Interviewer: A glutamate near the start of the target chain sits within hydrogen-bonding reach of the binder. The target is large ribosomal subunit protein uL23 from Leptospirillum: MELIDVLIRPIQSEKADIVREKNSTYEFHVRKDANKIEIKKAIENIFQVKVKNVTTVIRKGKSKRLGRFEGHTPDRKRAYVTLASGHKLNIFEGA

The binder is a helical design of 64 residues, starting as: PPSKVERIFDRIMRAARRIVRDALREARRRGKKGGALTEATHVEAYAKIAKRIQEIIDEAIANQ

What kind of evidence do we have?

Designer: The structures are models and the binding effects are predicted from them, so nothing is measured. Substitutions are always in the binder, and I flag target residues as such.

Interviewer: On the first helix, M13 touches target I4 and I46. On the second, Y46 hydrogen-bonds to target E2 and the backbone of target L3 and I4. What happens to binding with M13Y/Y46R?

Designer: It probably deteriorates, so the start remains our working design. No reliable bound arrangement emerges, and I can't separate the two substitutions.

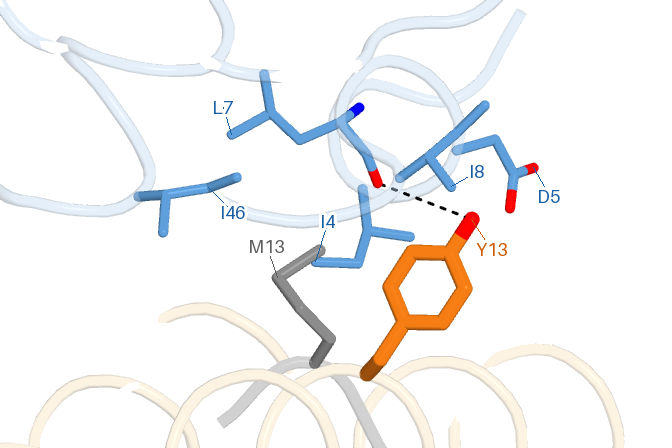
M13Y near target I4 and I46, with the old side chain gray, the new one orange and target residues blue. Each close-up shows one of several predicted models, with close polar atoms joined by dashes; the discussion ignores those that don't recur across predictions.

Interviewer: K4 grazes target G94, and A16 rests on target I4. What does K4R/A16G do to the strength of the complex?

Designer: It is predicted to strengthen it, and both carry forward. R4 brushes target G94 and A95, G16 hardly reaches target I4, and Y46 picks up target N45. These small shifts don't clearly explain the gain.

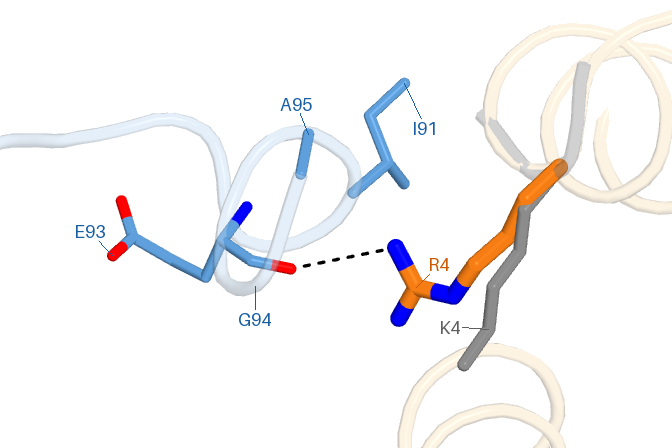
K4R beside target E93, G94 and A95.

Interviewer: L24, on the first helix, has no lasting target contact. Is L24R predicted to be the better binder?

Designer: Yes, and it joins the working design. The arginine forms a salt bridge with target E2, so its long, positive side chain likely supplies an attraction that leucine cannot.

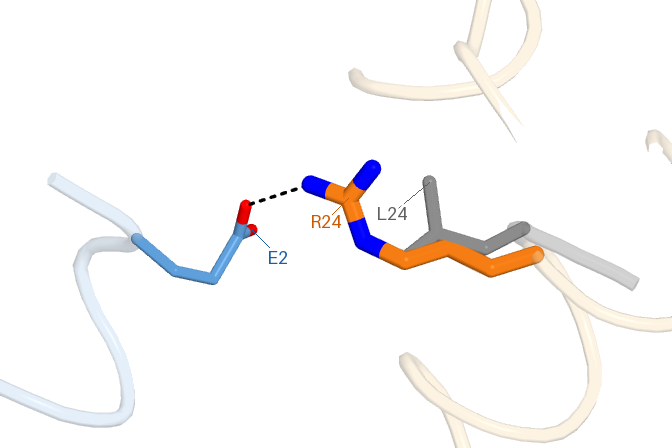
L24R beside target E2.

Interviewer: F9 nestles among target L7, I8, R9, P10, F28 and I91, while H42 hydrogen-bonds to target E2. What does F9T/H42N do to affinity?

Designer: It sharply reduces predicted affinity, and the binder can't be placed with confidence. Threonine is probably too small and polar for that largely hydrophobic patch, though H42N may contribute.

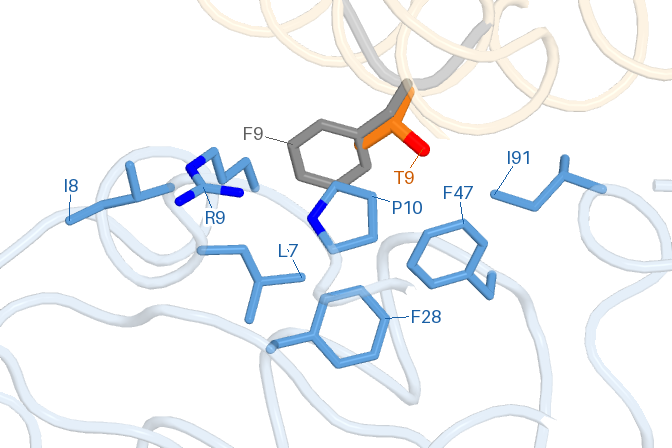
F9T among target L7, P10, F28 and I91.

Interviewer: V5 lies against target Q12, I91 and F92, and Y46 bonds to the start of the target chain. How does binding respond to V5Y/Y46K?

Designer: It probably deteriorates a great deal. Y5 still finds target P10, Q12 and F92, but K46 holds no steady contact. Losing the hydrogen bonds of Y46 is the likelier cause.

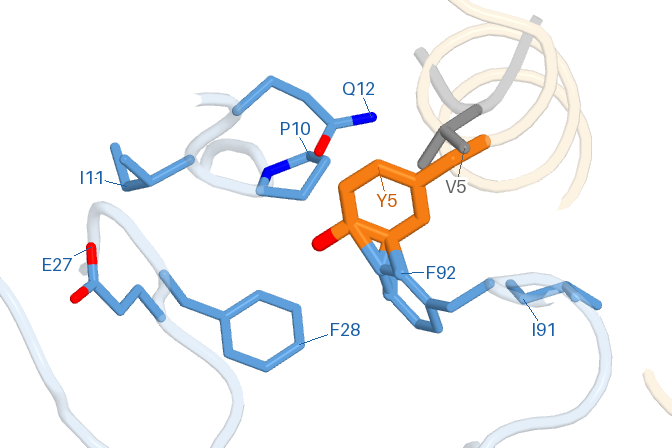
V5Y near target P10, Q12, I91 and F92.

Interviewer: T41, on the second helix, makes no regular contact with the target. What does T41D do to the complex's strength?

Designer: Nothing notable is predicted, so T41 stays. The aspartate also sits clear of the target, which probably explains why its charge matters little.

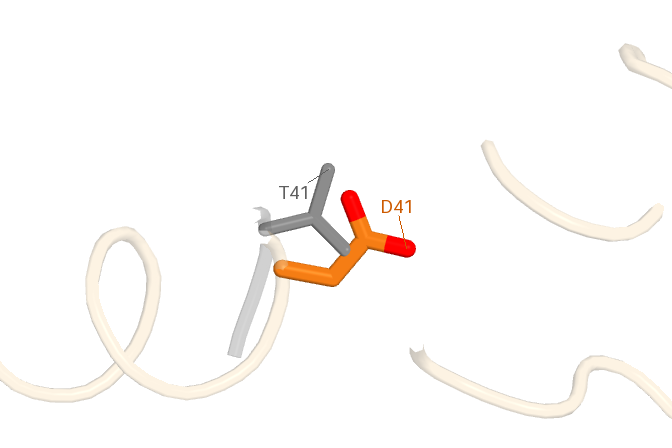
T41D, with no target residue close enough to draw.

Interviewer: G16 skims target I4, and Y46 engages target E2, L3 and I4. Is G16A/Y46H expected to bind better?

Designer: No, it is predicted to be far worse. A16 only skims target I4 too, H46 just grazes target N45, and H42 loses its bond to target E2. Histidine may be too short to reach the tyrosine's partners.

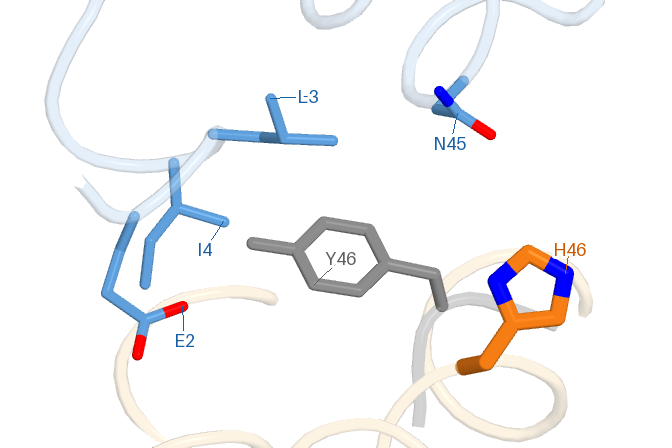
Y46H near target E2, L3, I4 and N45.

Interviewer: S3, in the opening loop, hydrogen-bonds to target Q12, and F9 covers the patch around target P10. How does S3N/F9R affect affinity?

Designer: Computed affinity falls steeply, with no dependable model of the complex. Burying a charge among hydrophobic residues is plausibly costly, although this candidate doesn't isolate it.

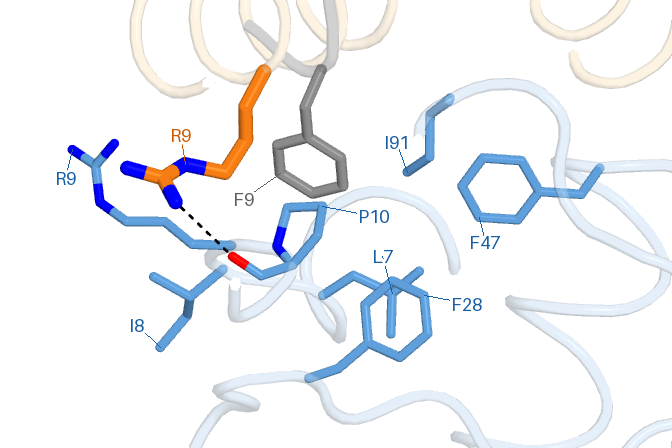
F9R among target L7, P10, F28 and I91.

Interviewer: E6 forms a salt bridge with target R9, which the binder's F9 also touches. What happens to binding with E6Y/F9E?

Designer: It probably becomes much weaker. The binder's placement is uncertain, but chemistry suggests two costs: a charge pair disappears, and a carboxylate replaces a well-packed ring.

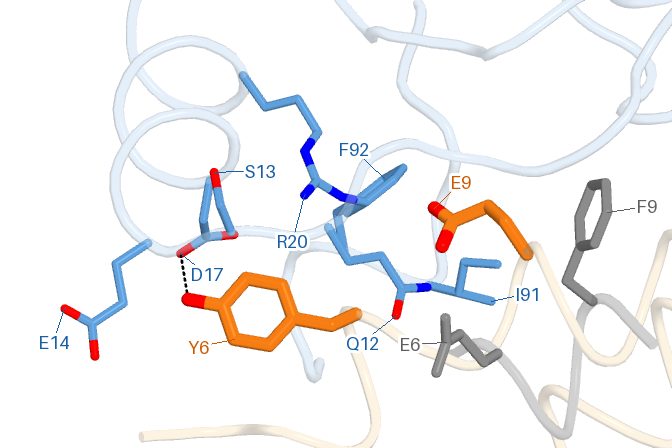
E6Y/F9E with target Q12, E14, I91 and F92.

Interviewer: Y46 leans on target E2 and L3, and hydrogen-bonds to that glutamate and the nearby backbone. What does Y46F alone do to the complex?

Designer: It weakens it in the prediction. F46 sits against target L3 and N45, but the hydrogen bonds are gone. Since only the hydroxyl is removed, that group appears to contribute something the ring alone cannot.

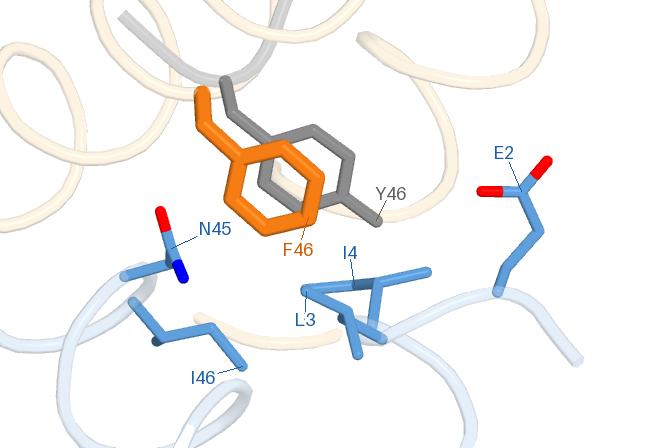
Y46F beside target E2, L3, I4 and N45.

Interviewer: F9 spans target L7 through P10, F28 and I91, while I57 meets target N90 and I91. Is F9V/I57H the better binder?

Designer: No, it is predicted to be much worse. H57 keeps both neighbors and adds a hydrogen bond to the backbone of target N90, but V9 reaches only target P10. The lost packing likely outweighs the added bond.

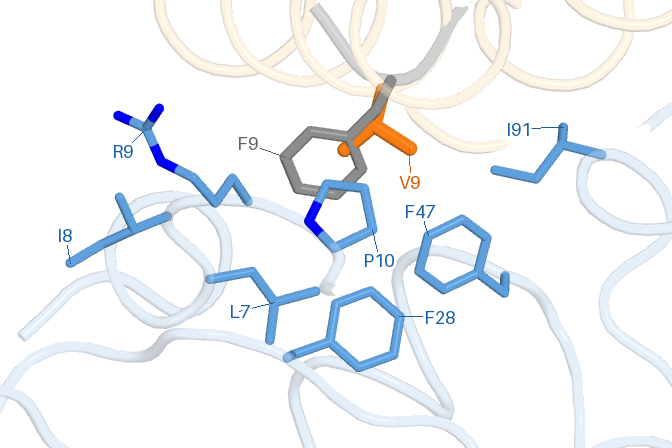
F9V among target L7, P10, F28 and I91.

Interviewer: R17 lies on target I4 and forms a salt bridge with target D5, and F9 occupies the hydrophobic patch. What does F9E/R17V do to affinity?

Designer: It greatly reduces expected affinity and leaves no trustworthy contacts to inspect. Glutamate again seems ill suited to the patch, and valine cannot keep the salt bridge.

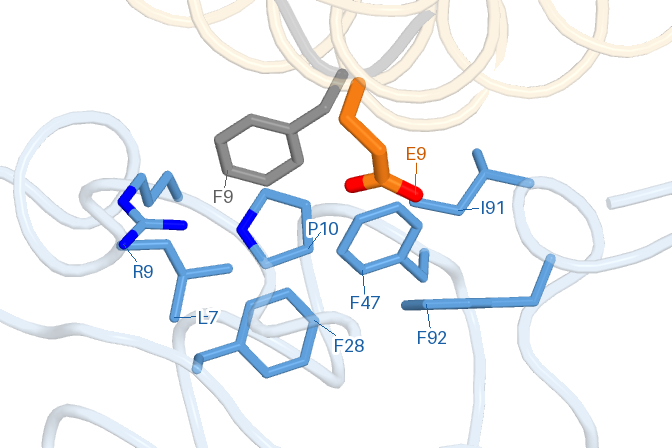
F9E laid onto the earlier design's pose, near target P10, F28 and I91.

Interviewer: The binder's I8 touches target I91, and Y46 holds target E2, L3 and I4. What becomes of binding with I8K/Y46M?

Designer: It probably deteriorates severely. K8 keeps target I91 and bonds to the backbone of target E93, while M46 contacts only target N45. I suspect the missing tyrosine, as methionine offers neither its ring nor its hydroxyl.

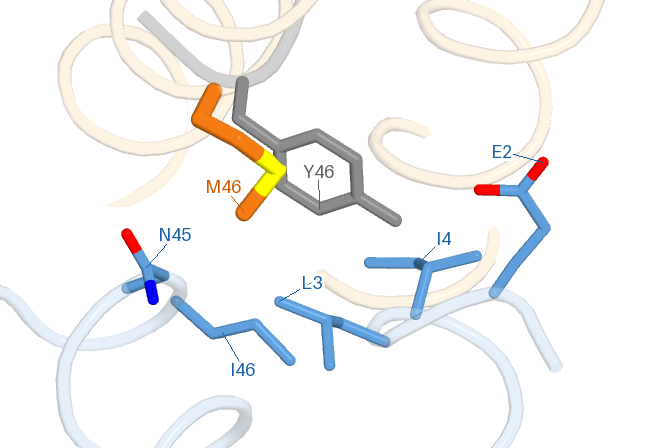
Y46M near target E2, L3, I4 and N45.

Interviewer: F9 reaches across the patch from target L7 to F28 and I91. What does F9I alone do to the complex?

Designer: It is predicted to weaken it. Isoleucine contacts target P10, F47 and I91, but gives up target L7, I8, R9 and F28. Being hydrophobic seems insufficient here, and the broad, flat ring probably fits better.

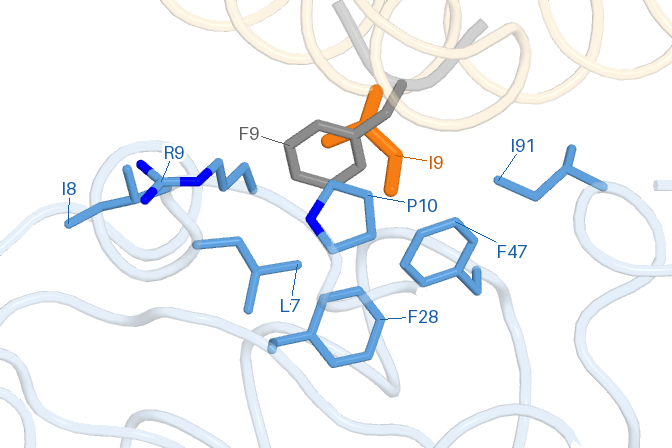
F9I among target P10, F28, F47 and I91.

Interviewer: G16 scarcely meets target I4, and H42 bonds to target E2. Is G16F/H42R predicted to bind better?

Designer: No, far worse. F16 presses against target L3, I4 and I46, but R42 has no stable partner, and Y46 loses its bond to the backbone of target L3. The new ring may crowd the tyrosine, or losing the histidine may be the main cost.

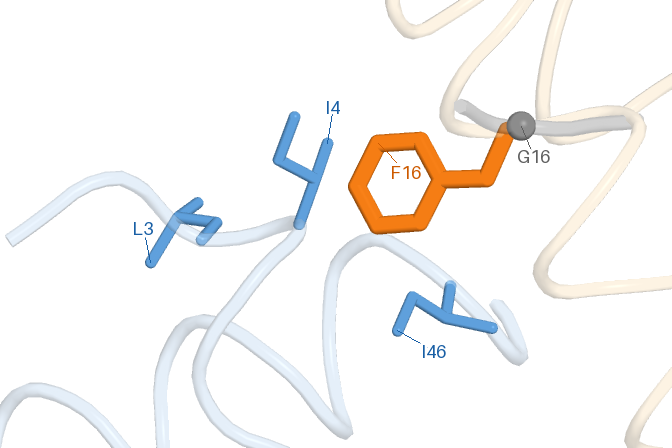
G16F beside target L3, I4 and I46.

Interviewer: V20 rests against target E2, while K32 sits in a loop without steady target contact. What does V20L/K32R do to affinity?

Designer: It raises predicted affinity, and both enter the working design. L20 still touches target E2, and R32 stays off the interface. Elsewhere, I12 and I57 gain target F47, and R17 bonds to the backbone of target I4. Leucine may adjust how the helices sit, but neither substitution is tested alone.

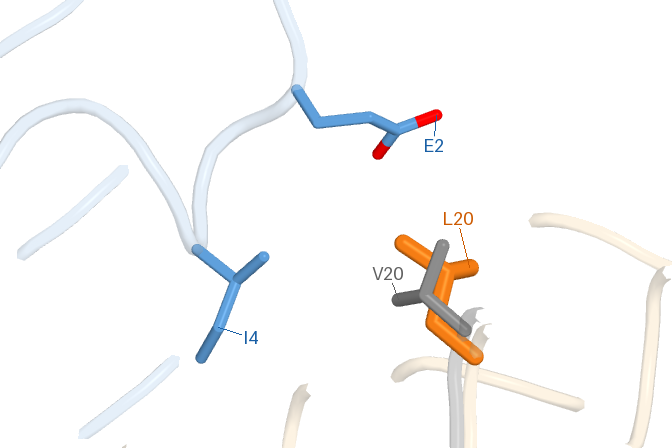
V20L beside target E2 and I4.

Interviewer: The binder's I8 lies on target I91, and I53 just brushes target I46. What happens to binding with I8T/I53A?

Designer: It probably improves, so both carry forward. The smaller residues keep those same contacts, while F9 gains target I91 but loses target F28, L20 gains target I4, and Y46 gains target N45. Less bulk may let neighboring side chains settle better.

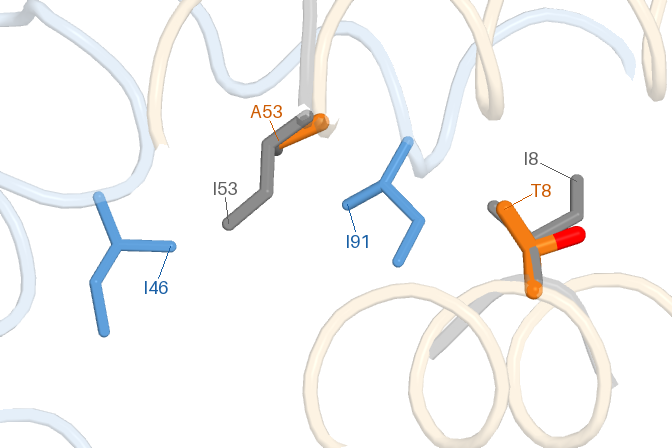
I8T/I53A with target I46 and I91.

Interviewer: E6 pairs with target R9, and I49 grazes target I4. What does E6R/I49V do to the strength of the complex?

Designer: Nothing notable in the prediction, so neither is kept. R6 lies against target R9 despite their like charges, and V49 meets target I46. Either the salt bridge matters little or the new packing offsets its loss.

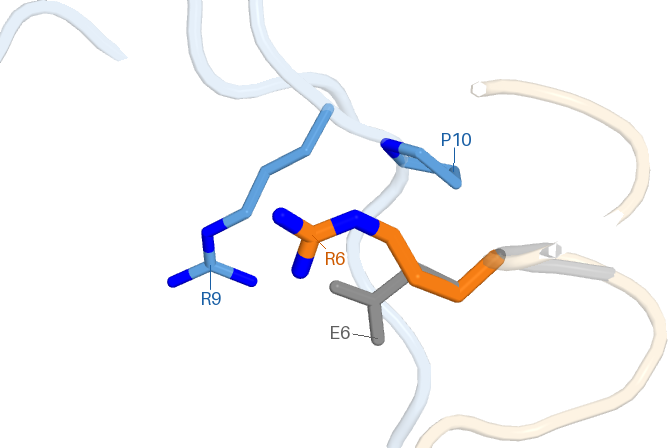
E6R beside target R9 and P10.

Interviewer: Which candidate ranks best overall?

Designer: The one carrying K4R/I8T/A16G/V20L/L24R/K32R/I53A. It is predicted to bind far better than the start, with a confidently modelled interface. Its sequence is: PPSRVERTFDRIMRAGRRILRDARREARRRGRKGGALTEATHVEAYAKIAKRAQEIIDEAIANQ

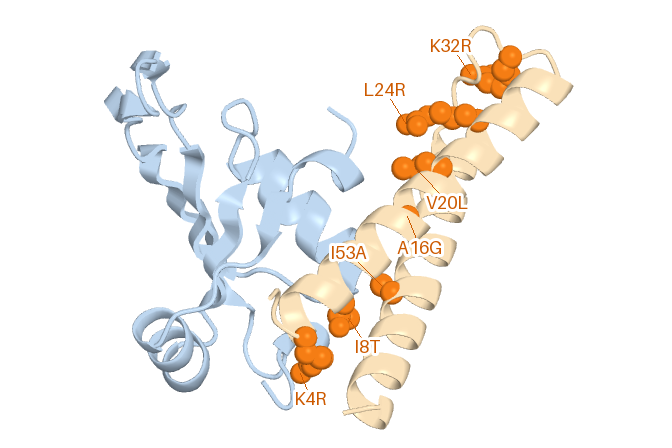
The final complex, with the target pale blue, the binder pale orange and side chains that differ from the start as orange spheres.

Interviewer: So what does this target want from a binder?

Designer: The predictions favor two aromatic anchors. Position 9 does best with phenylalanine, spread over the patch around target L7, P10 and I91. Position 46 does best with tyrosine, combining packing with hydrogen bonds to target E2 and the backbone of target L3 and I4.

They also favor arginine at 24, pairing with target E2, and every improved candidate keeps H42 bonded to that same glutamate. In the best design, V5, M13, L20 and I57 supply hydrophobic packing, while R17 pairs with target D5. Small residues at 8, 16 and 53 fit well, though that evidence comes from paired substitutions.

The predictions argue against smaller or charged residues at 9 and against giving up the tyrosine at 46. Every such candidate ranks lower, even when it gains contacts elsewhere.